# Worked Steps at an Arginine-Rich Site on a DinB Protein

A histidine is the most distinctive residue of this site. It belongs to the target, a damage-inducible protein DinB from an unclassified acidobacterium (the sequence may be a single domain), and two more histidines lie close by. The binder is a small protein of 81 residues.

Target sequence: MNLAYDELLRYTSAERDKWRRWLTTNPSAMEAPVQPDGRLPTVGRLIDHIFLVERRHLQRLTGDRLSDSTGLTANNVPPLFDYGASVRRELEQYVGELDDDVADQVRTFEVREQQWPMTPRKLLFHILVHEIRHWAQIALAVRLAGFEPPGDHDLFYSKALR

Starting binder sequence: FDEDDIEADGSAVAALFRPLRRVLKPLADRNADDDDEDDYYADMLADLELIYRHYRARGQSRDDEREAIRDMRDVLAQFGI

Co-folded model of the target and the binder:
């Protein structure tokens, strides 16, 4: 079977474009509650979290210093999605240069102050699966806040894959 | 909301939510993390709690009840349950 990581990159990138367009016309949805009493209280903070996790996991893969934050207030659609697009371009470059042998060699990654043995391939898939789950949370949160979220977000309906 | 509010709620929504929360809350309360990776159980619990808050904040009509139950089941399905 020839299912490739770049197919998930295309799907998730297409979903981000759909969300960016929708949020540009529905900017108050950035304030919709997700975890009012928690660490990620609003949709905007959850989107910021998606992009920061992608940044930090990519930094683990490349061996760079981990960013502590995006540095954004996460209530303004263009700067936030520009940050995410910048990270995605770097991720795409890394993946395009990654040899299959390197991708399949188990490494040790430090996450949550613990050492986790896994392959770069597994960590790369985690990045996108993590994002997909959070877009589902965002879709729920904006609907509960009284908006009609963008439709056709499920992979089944996406035209980014055949 | 607090535990007393959930325990006192006689709705079908609470009947679904209470056992899920009882199982998920201790799993979600394990070691604090940074922003690198979410706790699977914490994400599931956050969605279920948001649905329950929304239900409690509305009129709790039969339509509200059906919507909340459907949303909770959809969350469970997205997390493979």
């Amino acid at each position: 079977m020839n299912l490739a990581y770049d197919e998930l990159l295309r799907y998730t990138s297409a979903e981000r474009d759909k969300w960016r367009r929708w949020l540009t016309t529905n900017p108050s949805a950035m304030e919709a509650p997700v975890q009012p009493d928690g660490r990620l209280p609003t949709v905007g903070r959850l989107i910021d979290h998606i992009f920061l996790v992608e940044r930090r996991h990519l930094q683990r893969l490349t061996g760079d210093r981990l960013s502590d934050s995006t540095g954004l207030t996460a209530n303004n659609v263009p700067p936030l999605f520009d940050y995410g697009a910048s990270v995605r371009r770097e991720l795409e470059q890394y993946v395009g240069e990654l040899d299959d042998d390197v991708a399949d060699q188990v490494r040790t990654f430090e996450v949550r102050e613990q050492q986790w043995p896994m392959t770069p391939r597994k960590l790369l898939f985690h990045i996108l699966v993590h994002e997909i789950r959070h877009w589902a949370q965002i879709a729920l949160a904006v609907r509960l806040a009284g908006f009609e979220p963008p439709g056709d977000h499920d992979l089944f309906y996406s035209k980014a894959l055949r | 909301f607090d535990e007393d509010d959930i325990e006192a709620d006689g709705s079908a929504v609470a009947a679904l939510f209470r056992p899920l929360r009882r199982v998920l809350k201790p799993l979600a309360d394990r070691n604090a993390d940074d922003d690198d990776e979410d706790d699977y159980y914490a994400d599931m619990l956050a969605d279920l709690e948001l649905i329950y808050r929304h239900y409690r904040a509305r009129g709790q009509s039969r339509d509200d009840e059906r919507e909340a139950i459907r949303d909770m089941r959809d969350v469970l399905a997205q997390f493979g349950i």

That histidine is the target's His49. In the starting model the binder's Asp38 hydrogen-bonds to it and to the target's His130 and His134. Around them the target is rich in arginine: Arg39, Arg56 and Arg112 face an acidic binder loop that includes residues 35 to 38. Further along, the target turns greasier, with Pro33, Leu140, Ala141 and Leu144 meeting the binder's third helix, while Arg143 faces its fourth. All structures and outcomes here are computed, not measured, and only experiments could confirm them. Each step starts from the current lead, the best predicted design so far.

1. Q: Binder loop residue Asp36 forms salt bridges with the target's Arg56 and Arg60. What does the mutation Asp36Tyr do? A: Predicted affinity stays about the same, and the current lead stands. Tyr36 now lies against the target's Arg56 and Asp68, and the neighboring Glu37 gains a salt bridge with Arg60. Aromatic contact, plus Glu37's new charge pairing, probably offsets the lost acid.

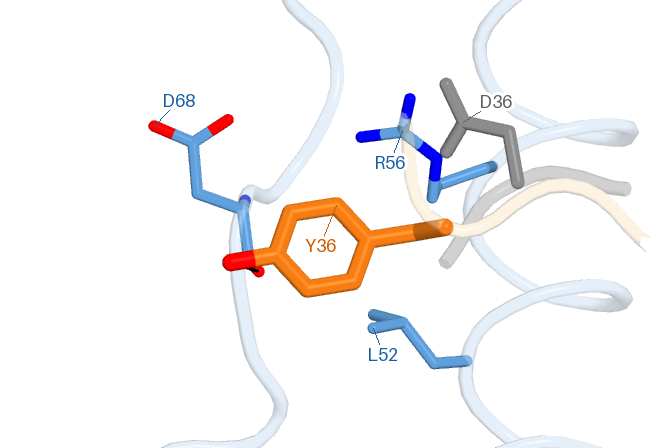
Asp36Tyr near the target's Leu52, Arg56 and Asp68, with the old side chain gray, the new one orange, the target's residues blue, and the old binder laid onto the new pose. Each close-up shows one of several predicted models, with close polar atoms joined by dashes; the text follows the consensus of the predictions, so the two can differ.

2. Q: Asp71, on the binder's fourth helix, forms a salt bridge with the target's Arg143. What follows from Asp71Phe? A: The mutant is a far poorer predicted binder and is set aside. The model offers no trustworthy placement, so there are no new contacts to read. Phe carries no charge to pair with Arg143, which probably contributes.

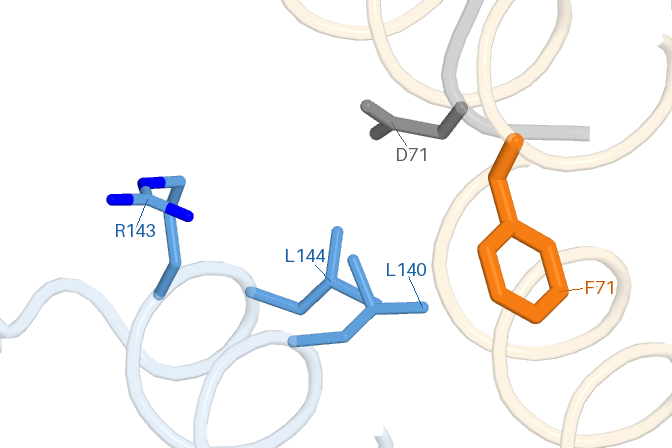
Asp71Phe near the target's Leu140, Arg143 and Leu144.

3. Q: On the third helix, binder His54 rests against the target's Leu144 and hydrogen-bonds to that residue's backbone. How does His54Trp fare? A: The modelled interface deteriorates, and the lead is unchanged. The new position is too uncertain to interpret. Trp is much bulkier than His, so crowding beside Leu144 is a plausible cause.

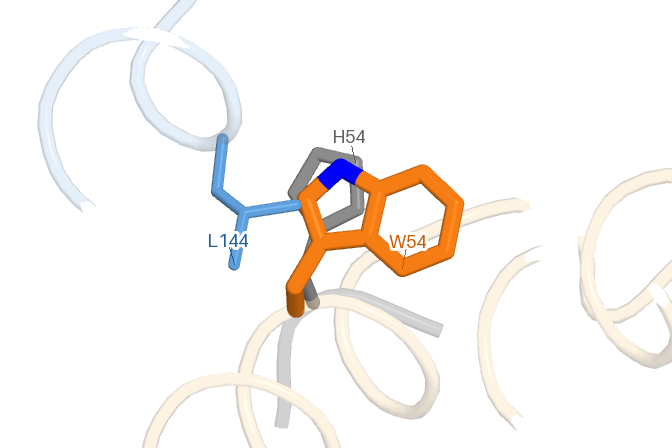
His54Trp near the target's Leu144.

4. Q: Three mutations arrive together: Asp36Glu, Ala46Ile and Leu50Phe. In the lead, Asp36 pairs with the target's Arg56 and Arg60, Ala46 touches Gln35, and Leu50 nestles among Pro33, Val34, Ala141 and Leu144. What is the result? A: Predicted affinity falls sharply, so none is kept. No dependable pose emerges. Glu keeps the negative charge, which makes the added bulk on the helix a reasonable suspect, but the trio cannot be separated.

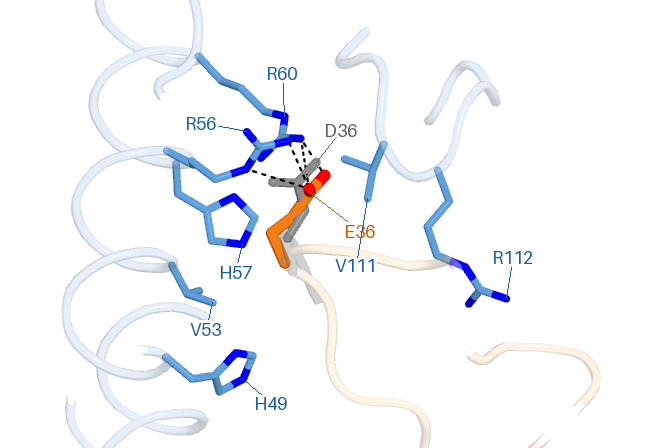
Asp36Glu near the target's His49, Val53, Arg56, His57, Arg60, Val111 and Arg112.

5. Q: Asp36Tyr returns, now with Asp71Met. The old residues hold the target's Arg56 and Arg60 from the loop, and Arg143 from the fourth helix. Does the pair help? A: No, it is a poorer predicted binder, and the lead remains. The pose is unreliable. Since Asp36Tyr alone changes little, suspicion falls on Asp71Met, which, like Phe at that position, removes the charge facing Arg143.

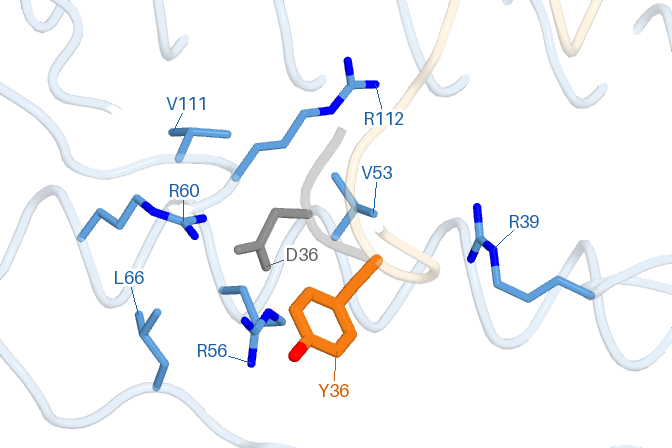
Asp36Tyr near the target's Arg39, Arg56, Arg60 and Arg112, with the variant laid onto the earlier design's pose.

6. Q: Asp33Glu, Asp36Tyr and Glu37Lys are combined. Asp33 sits at the edge of contact with the target's Arg39 and Arg112; Asp36 pairs with Arg56 and Arg60; Glu37 lies on Arg112, hydrogen-bonds to His126, and gives a backbone hydrogen bond to Arg112. What happens? A: The modelled interface deteriorates severely, and all three are dropped. No contacts can be assigned with confidence. Putting a positive Lys among arginines probably causes repulsion, though Asp33Glu is not ruled out.

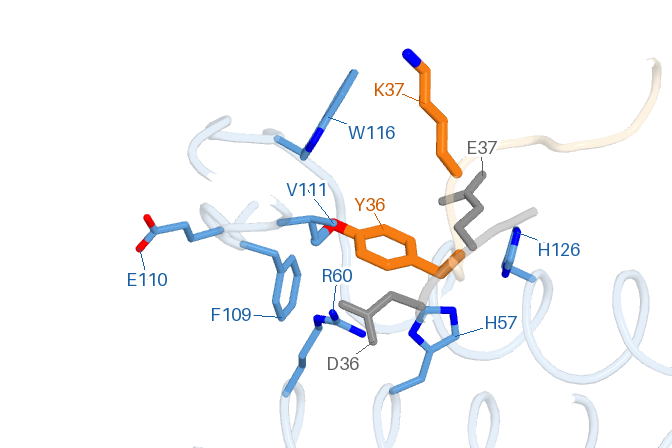
Asp36Tyr and Glu37Lys near the target's His57, Arg60, Val111 and His126.

7. Q: Binder Ile51, on the third helix, sits against the target's Leu140. What does Ile51Asp do? A: It makes a far poorer predicted binder, and Ile51 stays. The model cannot settle on a pose. A charged side chain is a poor partner for Leu140, which likely explains the loss.

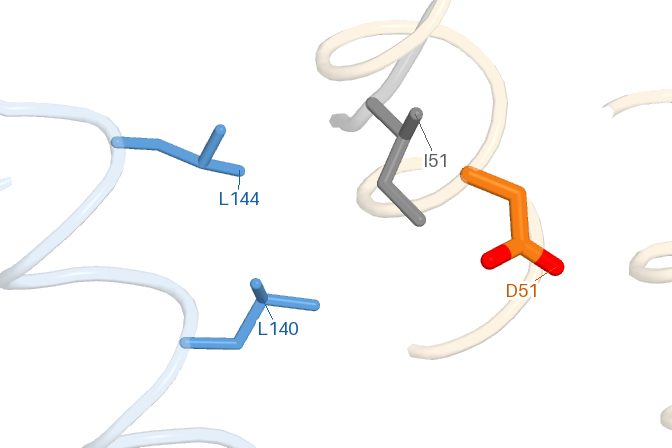
Ile51Asp near the target's Leu140 and Leu144.

8. Q: Asp35Thr, Ile51Trp and Glu67Asp are made at once. Asp35 pairs with the target's Arg39, Ile51 covers Leu140, and Glu67 pairs with Arg143. Is the set an improvement? A: Predicted affinity drops a long way, and the lead holds. Again the placement is not reliable. Thr gives up a charge and Trp adds bulk; either could hurt, and nothing here tells them apart.

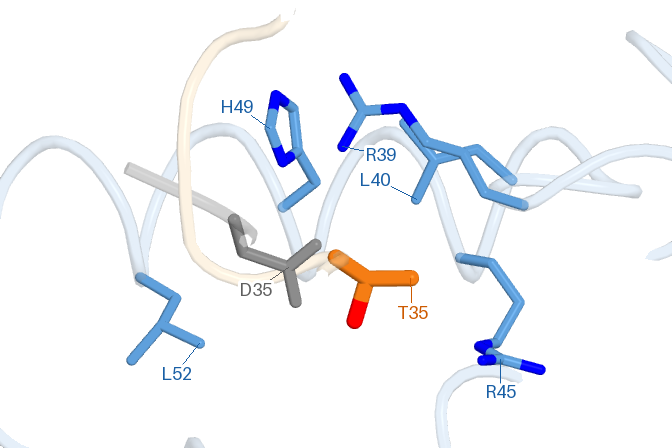
Asp35Thr near the target's Arg39, Leu40, Arg45, His49 and Leu52.

9. Q: Asn31Gly, Asp36Tyr and Gln78Asn are combined. Asn31 has no lasting target contact, Asp36 pairs with the target's Arg56 and Arg60, and Gln78 grazes Ala136. What is the effect? A: This is a better predicted binder, and all three mutations carry forward in a new current lead. Tyr36 sits on Leu52 and makes a backbone hydrogen bond to His49. Glu37 takes up salt bridges with Arg56 and Arg60, while Asp38 trades Arg39 and His49 for Arg133. Glu37 seems to cover the charges Asp36 gave up. Because Asp36Tyr alone is neutral, the gain depends on its companions, in a way the contacts do not explain.

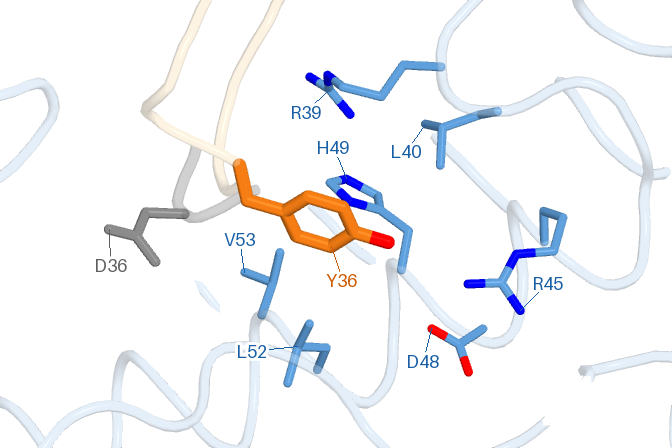
Asp36Tyr near the target's Arg45, His49, Leu52 and Val53.

10. Q: Asp34Gly and Ile51Arg are tried together. Asp34 lies near the target's Glu113, a like charge, and Ile51 rests on Leu140. Does the change pay off? A: The design becomes a far poorer predicted binder, and neither mutation is kept. The pose is again undefined. As with Asp at position 51, a charge facing Leu140 is the likelier problem, but Asp34Gly may contribute.

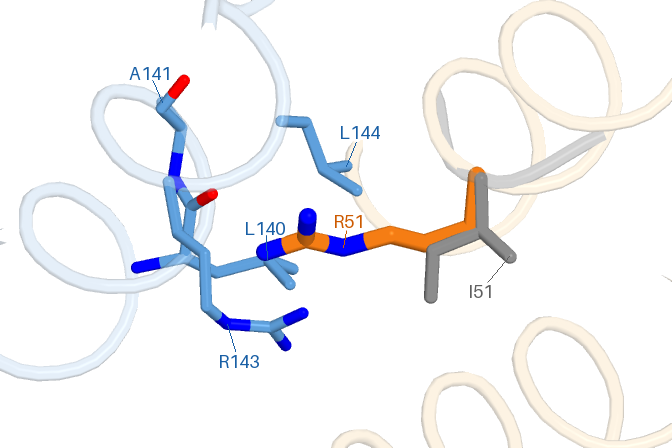
Ile51Arg near the target's Leu140, Ala141, Arg143 and Leu144, with the variant laid onto the earlier design's pose.

11. Q: Binder Asp39 forms a salt bridge with the target's Arg39. What does the neutral Asn39 of Asp39Asn do? A: The modelled interface improves, and the mutation joins the lead. Asn39 only brushes Arg39. Meanwhile Asp35 leaves Arg112 for a salt bridge with Arg45 and a backbone hydrogen bond to His49, and Tyr36 settles on Arg56. The new Asp35 pairing may outweigh the lost one.

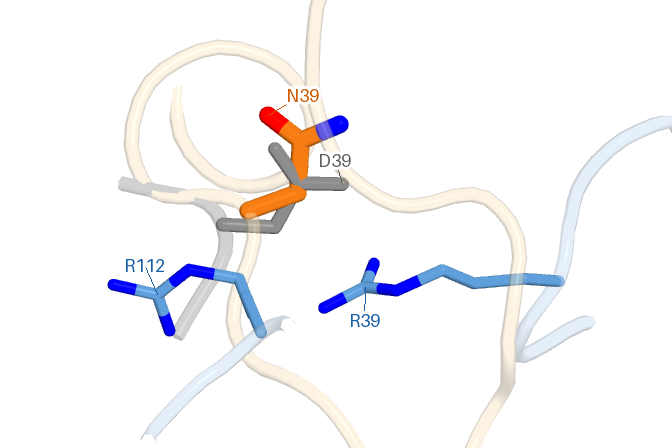
Asp39Asn near the target's Arg39 and Arg112.

12. Q: Ala42Gly and Glu67Leu come as a pair. Ala42 lightly touches the target's Gln35 and Arg39; Glu67 pairs with Arg143. What changes? A: Predicted affinity hardly moves, so the lead keeps Ala42 and Glu67. Neither new residue holds a steady contact. Asp38, however, gains salt bridges with Arg39 and Arg133, which may compensate for the one lost at Arg143.

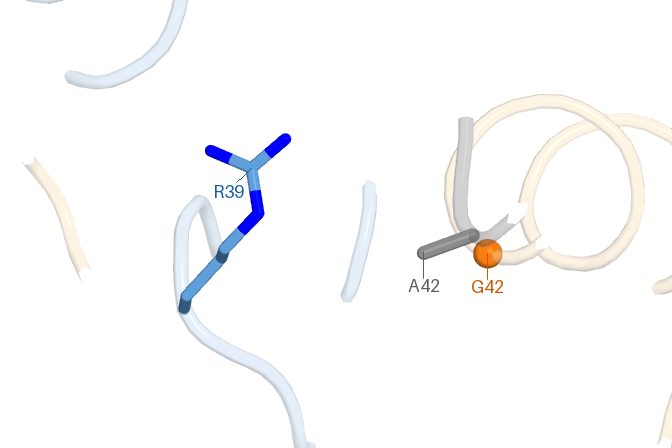
Ala42Gly near the target's Arg39.

13. Q: Asp35Glu is paired with Ala46Gly. Asp35 now holds the target's Arg45 and gives a backbone hydrogen bond to His49; Ala46 touches Gln35. What is the outcome? A: Predicted affinity rises, and both mutations enter the current lead. Glu35 keeps both bonds and also lies against Leu40, despite the like charge of nearby Asp48. Gly46 makes only light contact with Val34 and Gln35. Glu's extra length may help, but the two mutations are not separated.

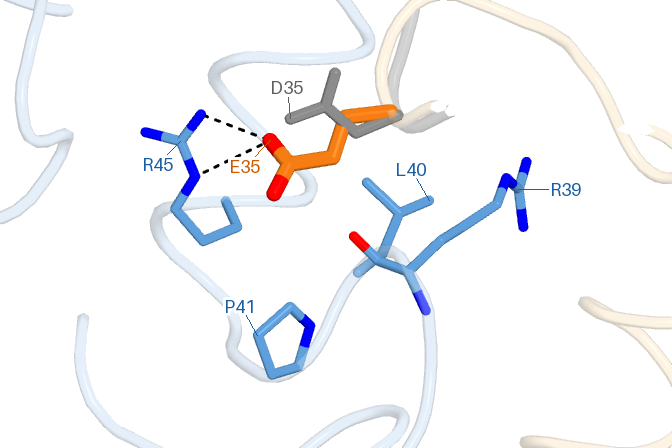
Asp35Glu near the target's Arg39, Leu40, Pro41 and Arg45.

14. Q: Binder Asp34 makes a backbone hydrogen bond to the target's Arg39. How does Asp34Trp perform? A: It is a poorer predicted binder, and Asp34 stays. Trp34 does cover Arg112, but Glu35 loses both its salt bridge with Arg45 and its bond to His49, and Tyr36 leaves Leu52. The large ring probably disturbs its neighbors more than it helps.

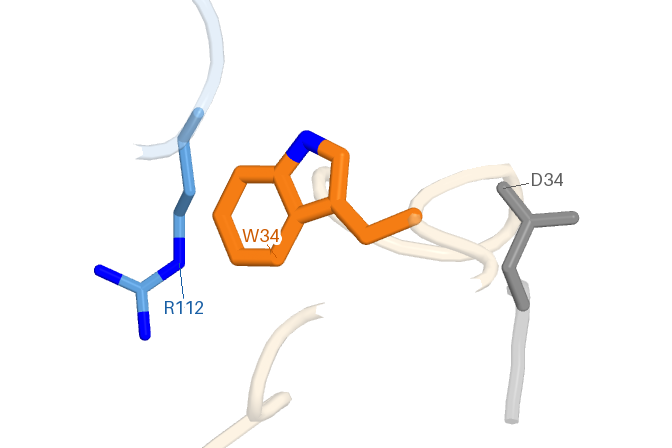
Asp34Trp near the target's Arg112, with the old binder laid onto the new pose.

15. Q: Binder Glu37 forms a salt bridge with the target's Arg56, lies on Arg112, and gives a backbone hydrogen bond to Arg39. What does Glu37Arg do? A: The modelled interface deteriorates badly, and Glu37 is retained. Arg37 has only loose contacts, with Arg39, Leu40, His49 and Asp68, and Glu35 again loses Arg45 and His49. Like charges probably repel here.

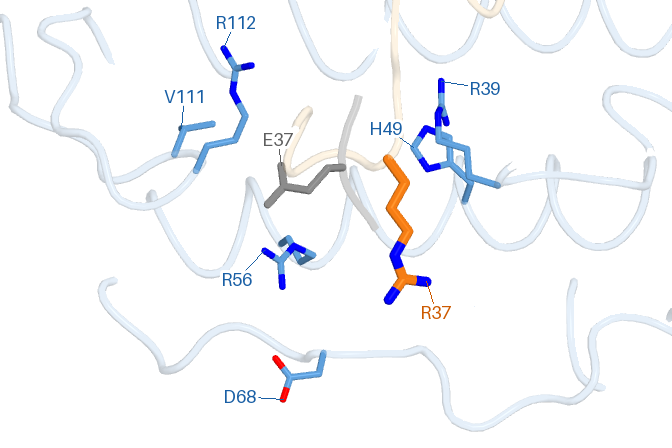
Glu37Arg near the target's Arg39, Arg56, Asp68 and Arg112.

16. Q: Ala14Gly, Arg21Tyr and Arg30Ala all fall on the binder's second helix, where none of the old residues has a steady target contact. Do they matter? A: The prediction is essentially unchanged, and the lead stays as it is. The new residues do not reach the target either, which fits the flat result.

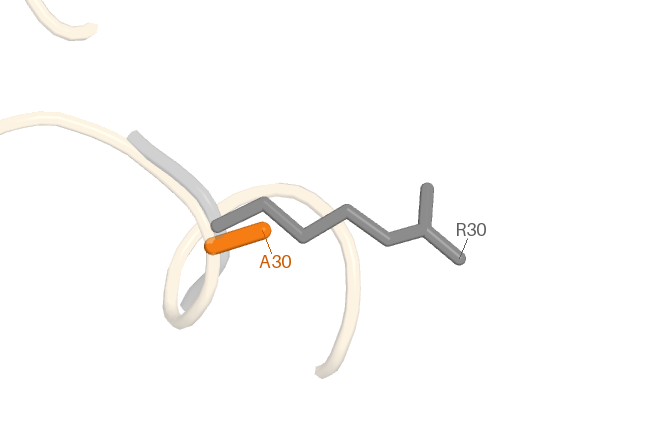
Arg30Ala, with no target residue close enough to be drawn.

The best design overall is the lead from step 13, carrying Asn31Gly, Asp35Glu, Asp36Tyr, Asp39Asn, Ala46Gly and Gln78Asn. It is a far better predicted binder than the start.

Final binder sequence: FDEDDIEADGSAVAALFRPLRRVLKPLADRGADDEYEDNYYADMLGDLELIYRHYRARGQSRDDEREAIRDMRDVLANFGI

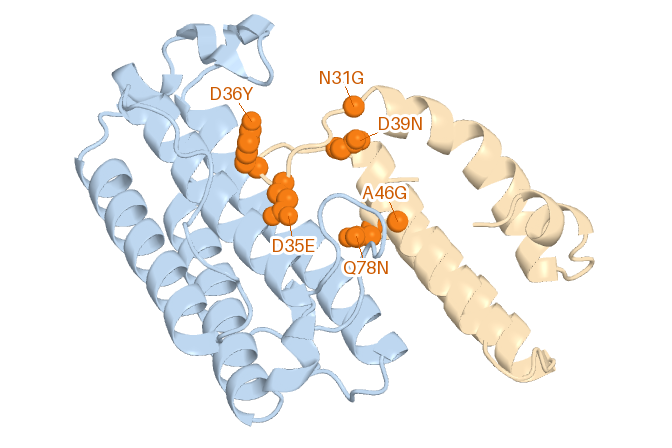
The whole final complex, with the target pale blue, the binder pale orange, and the side chains that differ from the start shown as orange spheres.

What does this target want from a binder? The predictions favor an acidic loop facing its arginines. Position 37 needs a negative side chain: Arg there is strongly unfavorable alone, and Lys fails in a group. Position 35 also suits an acid, with Glu favored over Asp only alongside Ala46Gly. Acid is not needed everywhere, since Asn39 is an improvement by itself, and Tyr36 is neutral alone but part of a successful trio. A bulky Trp at position 34 is best avoided.

On the third helix, position 51 should stay greasy and modest in size: Asp is clearly harmful, while Arg and Trp fail only in company. Leu50 and His54 fit their surroundings, and Trp54 is unfavorable. On the fourth helix, Asp71 is worth keeping opposite Arg143, whereas Glu67 looks more dispensable, judging from a paired mutation. Asp38, which reaches the histidines, and Asp47, which reaches Gln137, are never mutated, so their importance is inferred from contacts alone.